# Fitting a nanobody to a Nitriliruptor response regulator

The target, a response regulator transcription factor from Nitriliruptor (possibly one domain of it): MTRILIVEDDPHVAALVTGLLEFEGYEVVTAVDGLEGLFKVRNADVDAVVLDVMMPDIDGTRVLQQLLEEHDGSLPVPILVMTGSTLGARRCRELLGVRAVIDKPFDPEVLVERVREMLAAATDGPTS

The starting nanobody: EVQLVESGGGLVQAGGSLRLSCVASGIINSLFSAAWYRQPPGNERDWVATIKRKGIEYADSVKGRFTVSRDNAKNTLYLQMNSLEPEDTATYYCWDNFQKIWGQGTLVTVSS

Modelled complex:
């Protein structure tokens, strides 16, 4: 079962994203802040992270920075970022790729599509 | 700018083995959902294998002979090719499904 960690301090956003991903058949675990998020990346056997970078106590850029430091400049799992901040979005695009950043408010279909692409390959090649 | 760079191609006799590498540079969030394709001379690009976080699929023509793996620490995708046949001669490409990018390709020539 594919397990996705959602790091989001707004319970309404967390509930929305959880519902979208569970409907797609993913197992979801949540963290309300960056410290809990880091703990669960390390300990909860997650396959991907959906990360809100605008959190009040530890922002999402610090989460990314800490993971990179722990893994010698690599990521242990793929990360999709949600953000309402222009400055945070630019840094995340440079580090993670343009397709790894979704602006808030977001289209639920786009979020689901990006998570699917992050975890699964496209359809078979032209010989299928 | 993210780039995928394949390496490890070359000339090998039938029955031999090669290991191809695909390294992502410029973006750390790459090659978690990825694939290998190949383009034989004068033909279209064919799917070879797909790796995702918890699964690997192979084209029937390579199953049992080719193995895909990923080194998370090096952000590198590998294709181990064993029991090579002349029909495996092609330019091999890696594809990152999340980033939507192709590598430049590496040529494999299998002589009879």
């Amino acid at each position: 079962m594919t397990r996705i960690l959602i790091v989001e301090d707004d319970p309404h956003v967390a509930a929305l994203v959880t519902g979208l991903l569970e409907f797609e058949g993913y197992e979801v675990v949540t963290a309300v802040d960056g410290l809990e998020g880091l703990f669960k990346v390390r300990n909860a056997d997650v396959d991907a992270v959906v990360l809100d970078v605008m959190m009040p106590d530890i922002d999402g850029t610090r989460v990314l920075q800490q993971l990179l430091e722990e893994h010698d400049g690599s990521l242990p799992v793929p990360i999709l970022v949600m953000t309402g901040s222009t400055l945070g979005a630019r840094r995340c695009r440079e580090l993670l790729g343009v397709r790894a950043v979704i602006d808030k408010p977001f289209d639920p279909e786009v979020l689901v599509e990006r998570v699917r692409e992050m975890l699964a390959a496209a359809t078979d090649g032209p010989t299928s | 700018e993210v780039q995928l760079v394949e390496s490890g191609g070359g000339l090998v006799q039938a029955g031999g083995s090669l290991r191809l590498s695909c390294v992502a540079s410029g973006i750390i969030n790459s090659l978690f959902s990825a694939a290998w394709y190949r383009q034989p001379p004068g033909n279209e690009r064919d799917w070879v294998a797909t790796i995702k976080r918890k699964g690997i699929e192979y084209a029937d023509s390579v199953k049992g002979r080719f193995t895909v793996s990923r080194d998370n620490a090096k952000n590198t995708l590998y294709l181990q090719m064993n029991s090579l046949e002349p029909e495996d001669t092609a330019t091999y490409y890696c594809w990152d499904n999340f980033q939507k990018i192709w590598g430049q390709g590496t040529l494999v020539t299998v002589s009879s």

The nanobody's CDR1 loop lies against a hydrophobic target patch around Leu75, Leu95 and Leu96. CDR2 reaches the target's Asp47, Ala120 and Ala121, while CDR3 meets the helices bearing its Arg99 and Glu117. Numbering runs sequentially along each chain, without an antibody scheme.

Every structure and outcome here is computed, and none is measured. Each trial makes one or two swaps in the template, the best design so far.

## CDR3 and CDR2 side chains

Trial 1 swaps Gln99→Phe in CDR3 and ranks worse than the template. Glutamine hydrogen-bonds to the backbone of target Leu96, whereas the ring can only rest against target Gly97 and Arg99. Binder Asn29 also loses its bond to Leu96, and binder Lys100 its salt bridge to target Glu117. The new packing apparently cannot repay these losses.

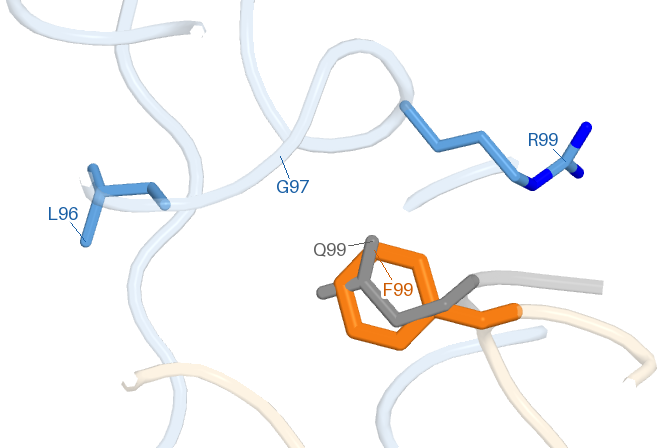
Gln99→Phe beside target Leu96, Gly97 and Arg99, with the old side chain gray, the new one orange and target residues blue. Throughout, dashed lines are the polar contacts of just the one model drawn; the discussion ignores those that don't recur across predictions.

Trial 2, Gln99→Thr, scores far below the template. The variant has no reliable placement on the target. Threonine is polar but may be too short to reach the backbone of target Leu96.

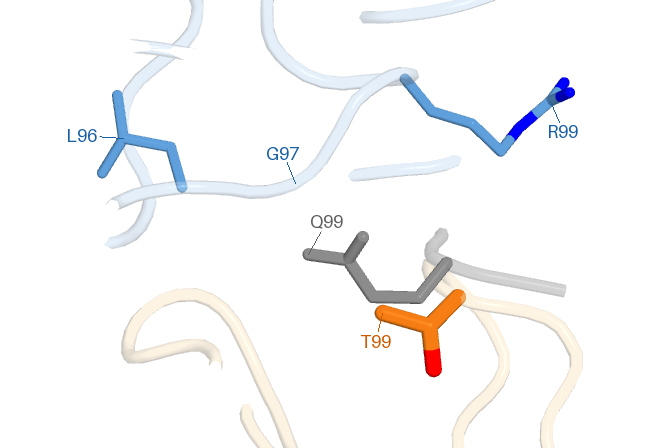
Gln99→Thr beside target Leu96, Gly97 and Arg99.

Trial 3 makes Arg53→Ser in CDR2 and ranks better. Arginine's salt bridge to target Asp47 goes, but serine settles against target Leu119, hydrogen-bonding to its backbone through both side chain and main chain. That close fit seems to outweigh the lost charge pair. Ser53 joins the template.

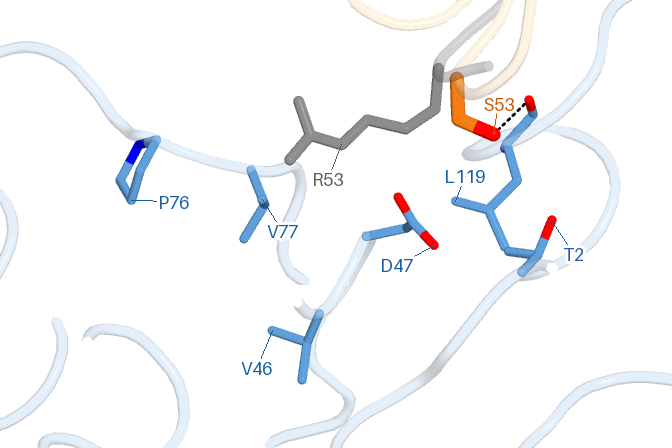
Arg53→Ser with target Asp47 and Leu119.

## CDR1 and the hydrophobic patch

Trial 4 combines Ile27→Asn with Lys54→Arg and is expected to enhance affinity. Asn27 still touches target Leu96, though no longer Gly97. Arg54 keeps lysine's salt bridge to target Asp47, packs against it too, and hydrogen-bonds to the backbone of target Met1. Neither swap can be credited alone, and both carry forward.

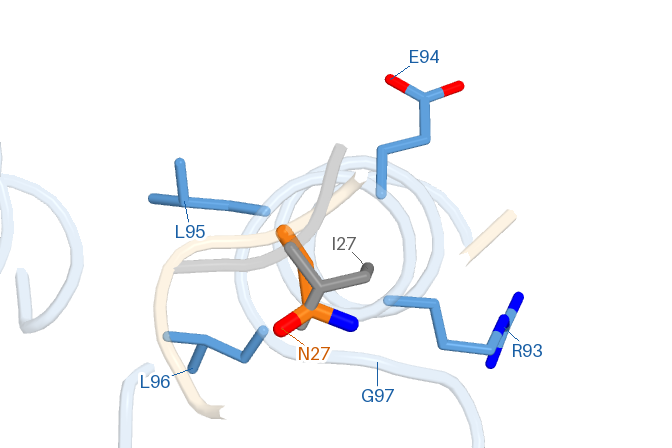
Ile27→Asn near target Glu94, Leu96 and Gly97.

In trial 5, Asn29→Val ranks far worse. Asparagine lies against target Leu75 and Leu96 while hydrogen-bonding to the target backbone at Ile79 and Leu96. Valine's side chain cannot make such bonds, which may explain why no dependable binding arrangement emerges.

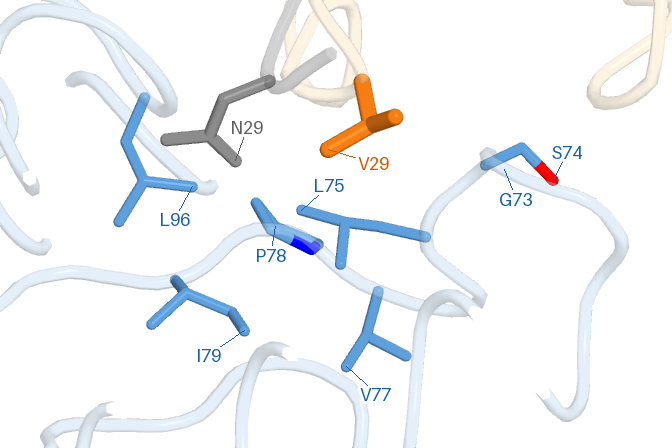
Asn29→Val overlaid on the template's pose, with target Leu75, Ile79 and Leu96.

Trial 6, Ser33→Ala, scores above the template and is kept. Serine's hydrogen bonds to the target backbone at Glu117 and Ala120 disappear, while packing on target Met118 and Ala120 extends to Leu119. Binder Asn97 picks up a bond to the Ala120 backbone. A methyl group probably suits this nonpolar spot better than a hydroxyl.

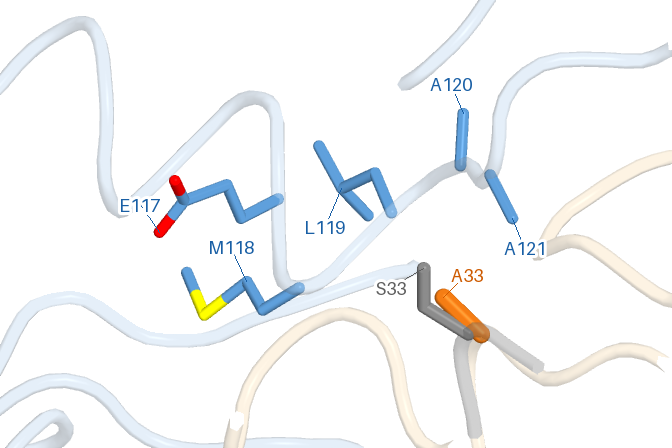
Ser33→Ala with target Met118, Leu119 and Ala120.

Trial 7 tries Phe32→Tyr and ranks about level, so Phe32 stays. Both rings cover target Leu75, Val77 and Pro78. Tyrosine adds a hydrogen bond to the Leu75 backbone but gives up target Pro76, seemingly an even trade.

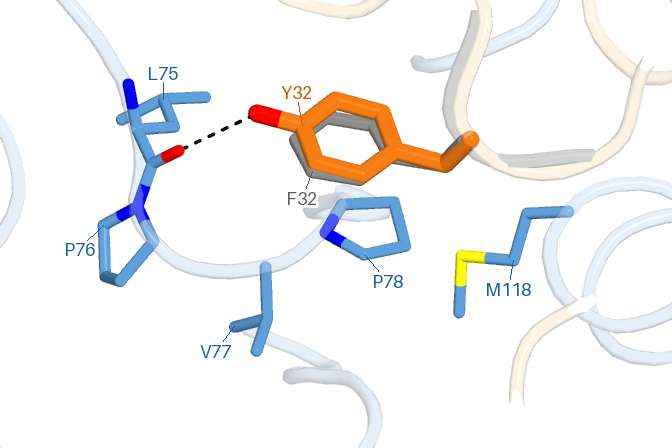
Phe32→Tyr beside the target stretch from Leu75 to Pro78.

With Asn27→Asp, trial 8 is expected to reduce affinity sharply. Both residues touch target Leu96, and binder Asn72 even gains a hydrogen bond to target Ser74, so the contacts do not explain the drop. Negative charge may be unwelcome beside the target's leucines and Glu94.

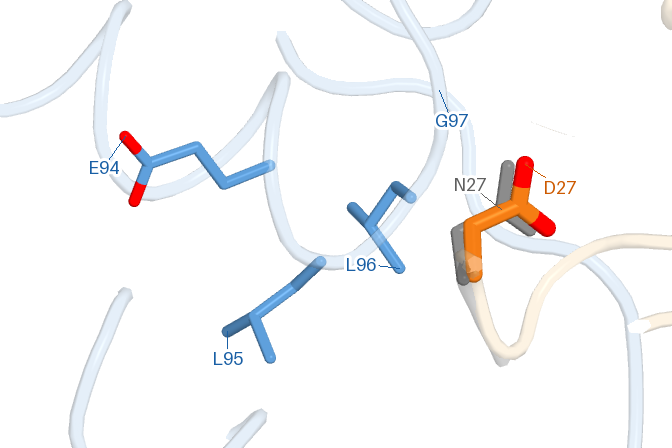
Asn27→Asp near target Glu94, Leu95 and Leu96.

## The target's C-terminal stretch and its surroundings

Trial 9 pairs Thr50→Leu with Asn97→His and ranks better, becoming the template. Leu50 trades threonine's hydrogen bond to the backbone of target Ala122 for wider packing, from Ala121 to Thr123. His97 likewise drops bonds to the target backbone at Glu117 and Ala120, and rests against Glu117 and Ala121. Meanwhile, binder Ile51 gains a backbone-to-backbone hydrogen bond with target Ala121. Together, the swaps appear to seat this stretch more snugly.

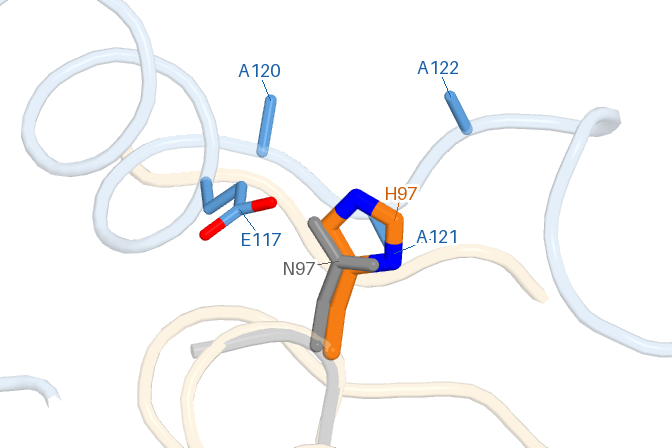
Asn97→His with target Glu117, Ala120 and Ala121.

Trial 10 repeats Gln99→Thr on the current template and scores far below it. Threonine only grazes target Arg99, and the bond to the target's Leu96 backbone is gone. Binder Asn29 also loses touch with target Leu75. Glutamine's reach again looks important.

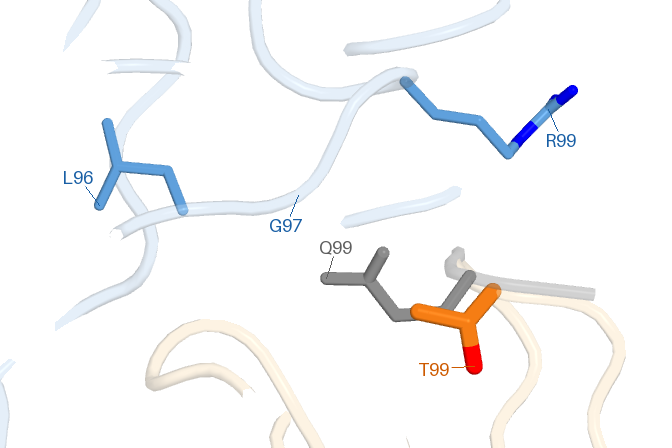
Gln99→Thr with target Leu96, Gly97 and Arg99.

Trial 11, Ile28→Leu plus Leu50→Tyr, ranks worse. Leu28 retains target Leu68, Leu75 and the backbone bond with Leu95, but loses Leu96. Tyr50 keeps target Ala121 and Ala122 but loses Thr123. Either new shape could be the poorer fit.

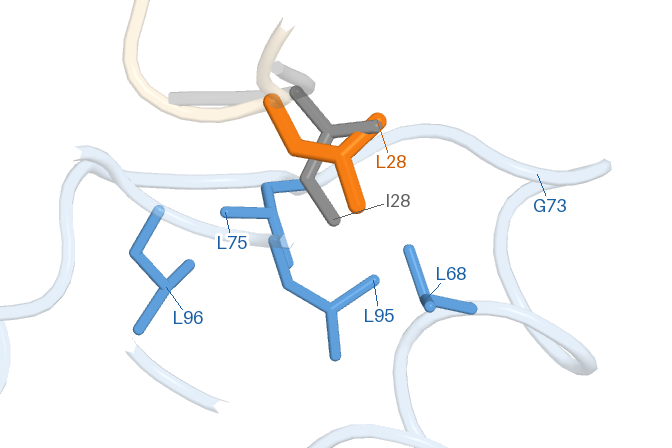
Ile28→Leu among target Leu68, Leu75, Leu95 and Leu96.

Trial 12 introduces Ala35→Trp and Lys52→Val, which together are expected to reduce affinity greatly. In the template, Ala35 just brushes target Ala121 and Lys52 lies against target Ala120. Now the nanobody shifts: both new side chains meet target Leu35, and binder Ala33 leaves its three target neighbors. Tryptophan's bulk may drive the move, though it is not tested alone.

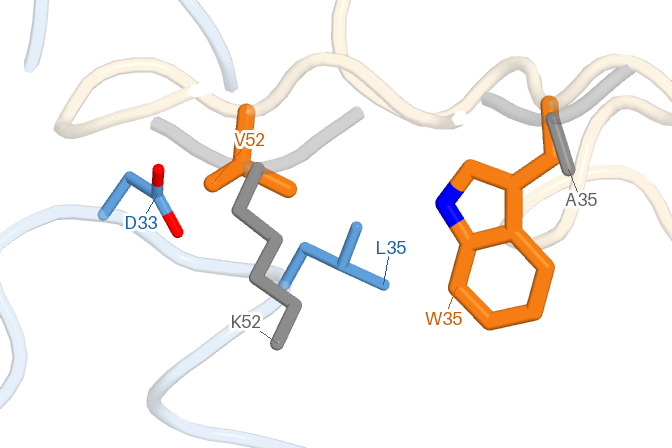
Ala35→Trp and Lys52→Val near target Asp33 and Leu35, with the old binder overlaid on the new pose.

## Contacts across the three loops

In trial 13, His97→Asp and Phe98→Glu rank far worse, with no trustworthy complex. His97 normally touches target Glu117, and Phe98 spans target Arg99, Ala100, Arg114, Glu117 and Met118. The swaps probably sacrifice this packing while bringing repelling charges near Glu117.

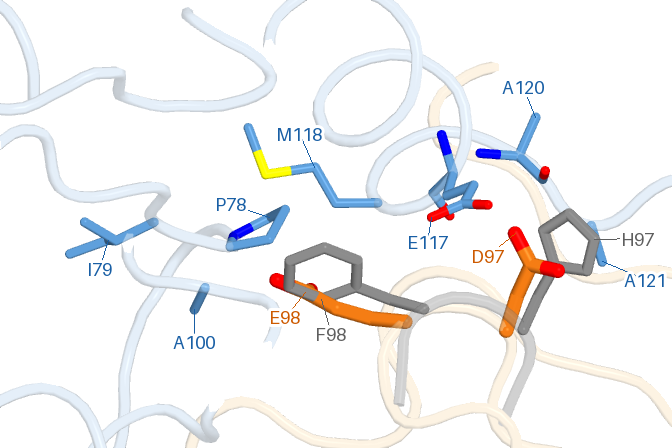
His97→Asp and Phe98→Glu overlaid on the template's pose, with target Ala100, Glu117 and Met118.

Trial 14 makes Asn29→Leu and Arg54→Pro, scoring far below the template. The nanobody's placement becomes uncertain. Leucine lacks Asn29's hydrogen-bonding amide, and proline cannot replace the salt bridges Arg54 now makes with target Asp45 and Asp47. Either loss might suffice.

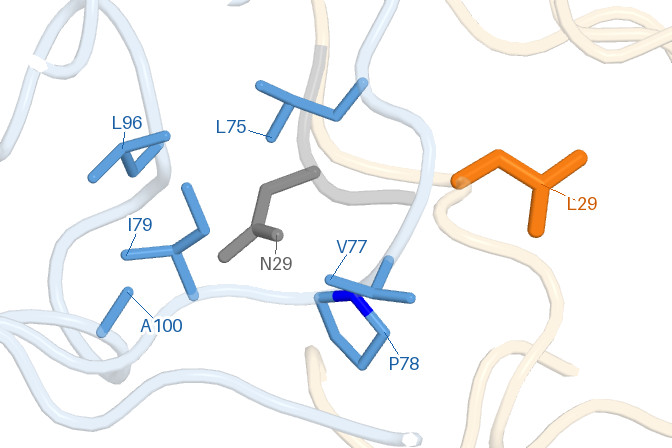
Asn29→Leu overlaid on the template's pose, with target Leu75, Ile79 and Leu96.

Trial 15 tests Asn29→Phe alone and ranks far worse, again without a settled pose. Three hydrophobic replacements of different sizes now share this result, two of them as single swaps. That suggests the amide's bonds to target Ile79 and Leu96 matter more than extra nonpolar surface.

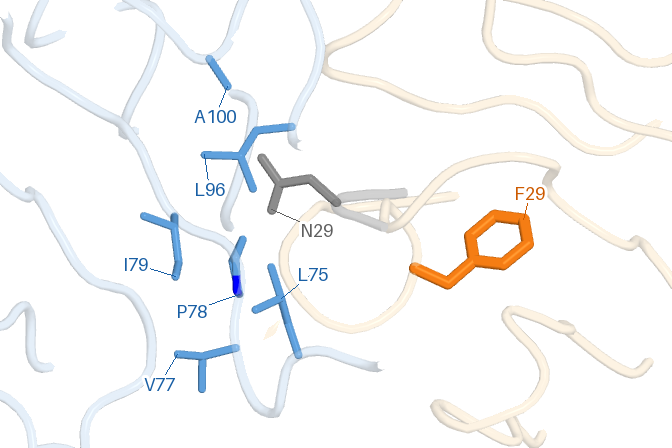
Asn29→Phe overlaid on the template's pose, with target Leu75, Ile79 and Leu96.

## CDR2 along the target backbone

Trial 16, Ser53→Arg, scores about the same as the template, which keeps serine. Unlike the starting arginine, this one pairs its backbone with target Leu119. It also touches target Pro78 and hydrogen-bonds to the backbone of target Asp47. The gain in trial 3 may therefore owe more to the Leu119 pairing than to serine itself.

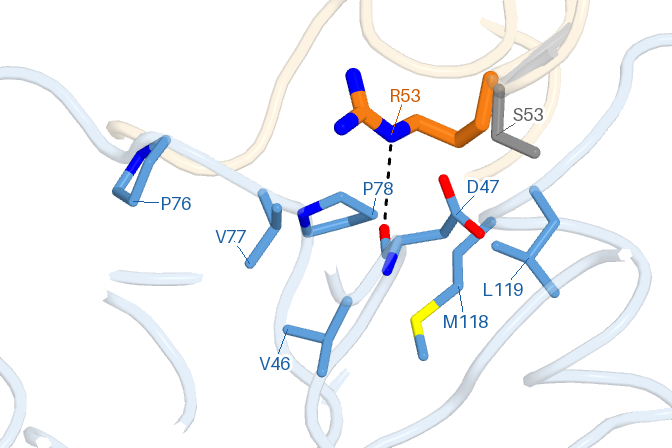
Ser53→Arg with target Asp47, Pro78 and Leu119.

Trial 17 swaps Ile51→Tyr and is expected to reduce affinity substantially. The backbone bond with target Ala121 vanishes, tyrosine finds no lasting target contact, and binder Leu50 slips from Ala121 to Ala120. The larger side chain plausibly disturbs the loop shape that presents the backbone.

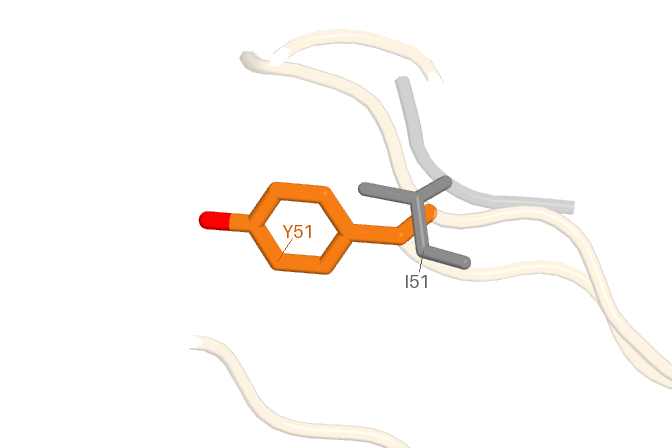
Ile51→Tyr, with no target residue close enough to draw.

Trial 18 combines Ser53→Gly with Phe98→Tyr and ranks far worse, yielding no convincing pose. Glycine removes the side chain that bonds to target Leu119 and may loosen CDR2. Tyrosine's hydroxyl may crowd the ring's seat between target Ala100 and Met118. The two effects cannot be separated.

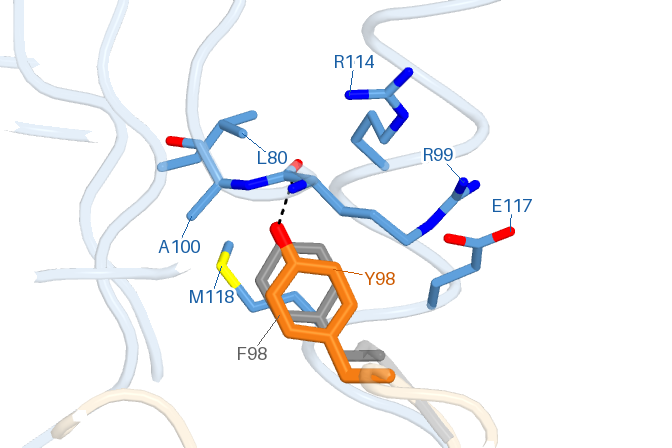
Phe98→Tyr among target Arg99, Ala100, Glu117 and Met118.

## The whole interface

The best design is the template from trial 9: EVQLVESGGGLVQAGGSLRLSCVASGNINSLFAAAWYRQPPGNERDWVALIKSRGIEYADSVKGRFTVSRDNAKNTLYLQMNSLEPEDTATYYCWDHFQKIWGQGTLVTVSS

It carries Ile27→Asn, Ser33→Ala, Thr50→Leu, Arg53→Ser, Lys54→Arg and Asn97→His. It ranks far better than the start, and its interface is predicted with confidence.

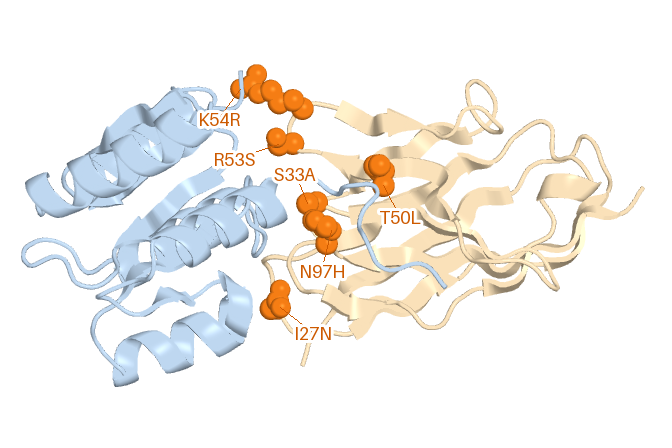
The final complex, with the target pale blue, the binder pale orange and side chains that differ from the start as orange spheres.

The predictions favor a binder that hydrogen-bonds to this target's exposed backbone. That means amide side chains at binder positions 29 and 99, and a CDR2 whose backbone pairs with target Leu119 and Ala121, with isoleucine at 51 and serine or arginine at 53.

Around those bonds, they favor close nonpolar packing from binder Ile28, an aromatic ring at 32, a small Ala33 and Phe98. Leu50 and His97 are favored as a pair, as are a neutral Asn27 and a positive Arg54, the latter facing the target's aspartates.

They disfavor hydrophobic residues at binder position 29, threonine or phenylalanine at 99, aspartate at 27 and tyrosine at 51. On the less direct evidence of paired swaps, they also argue against bulk at 35 and acids at 97 and 98.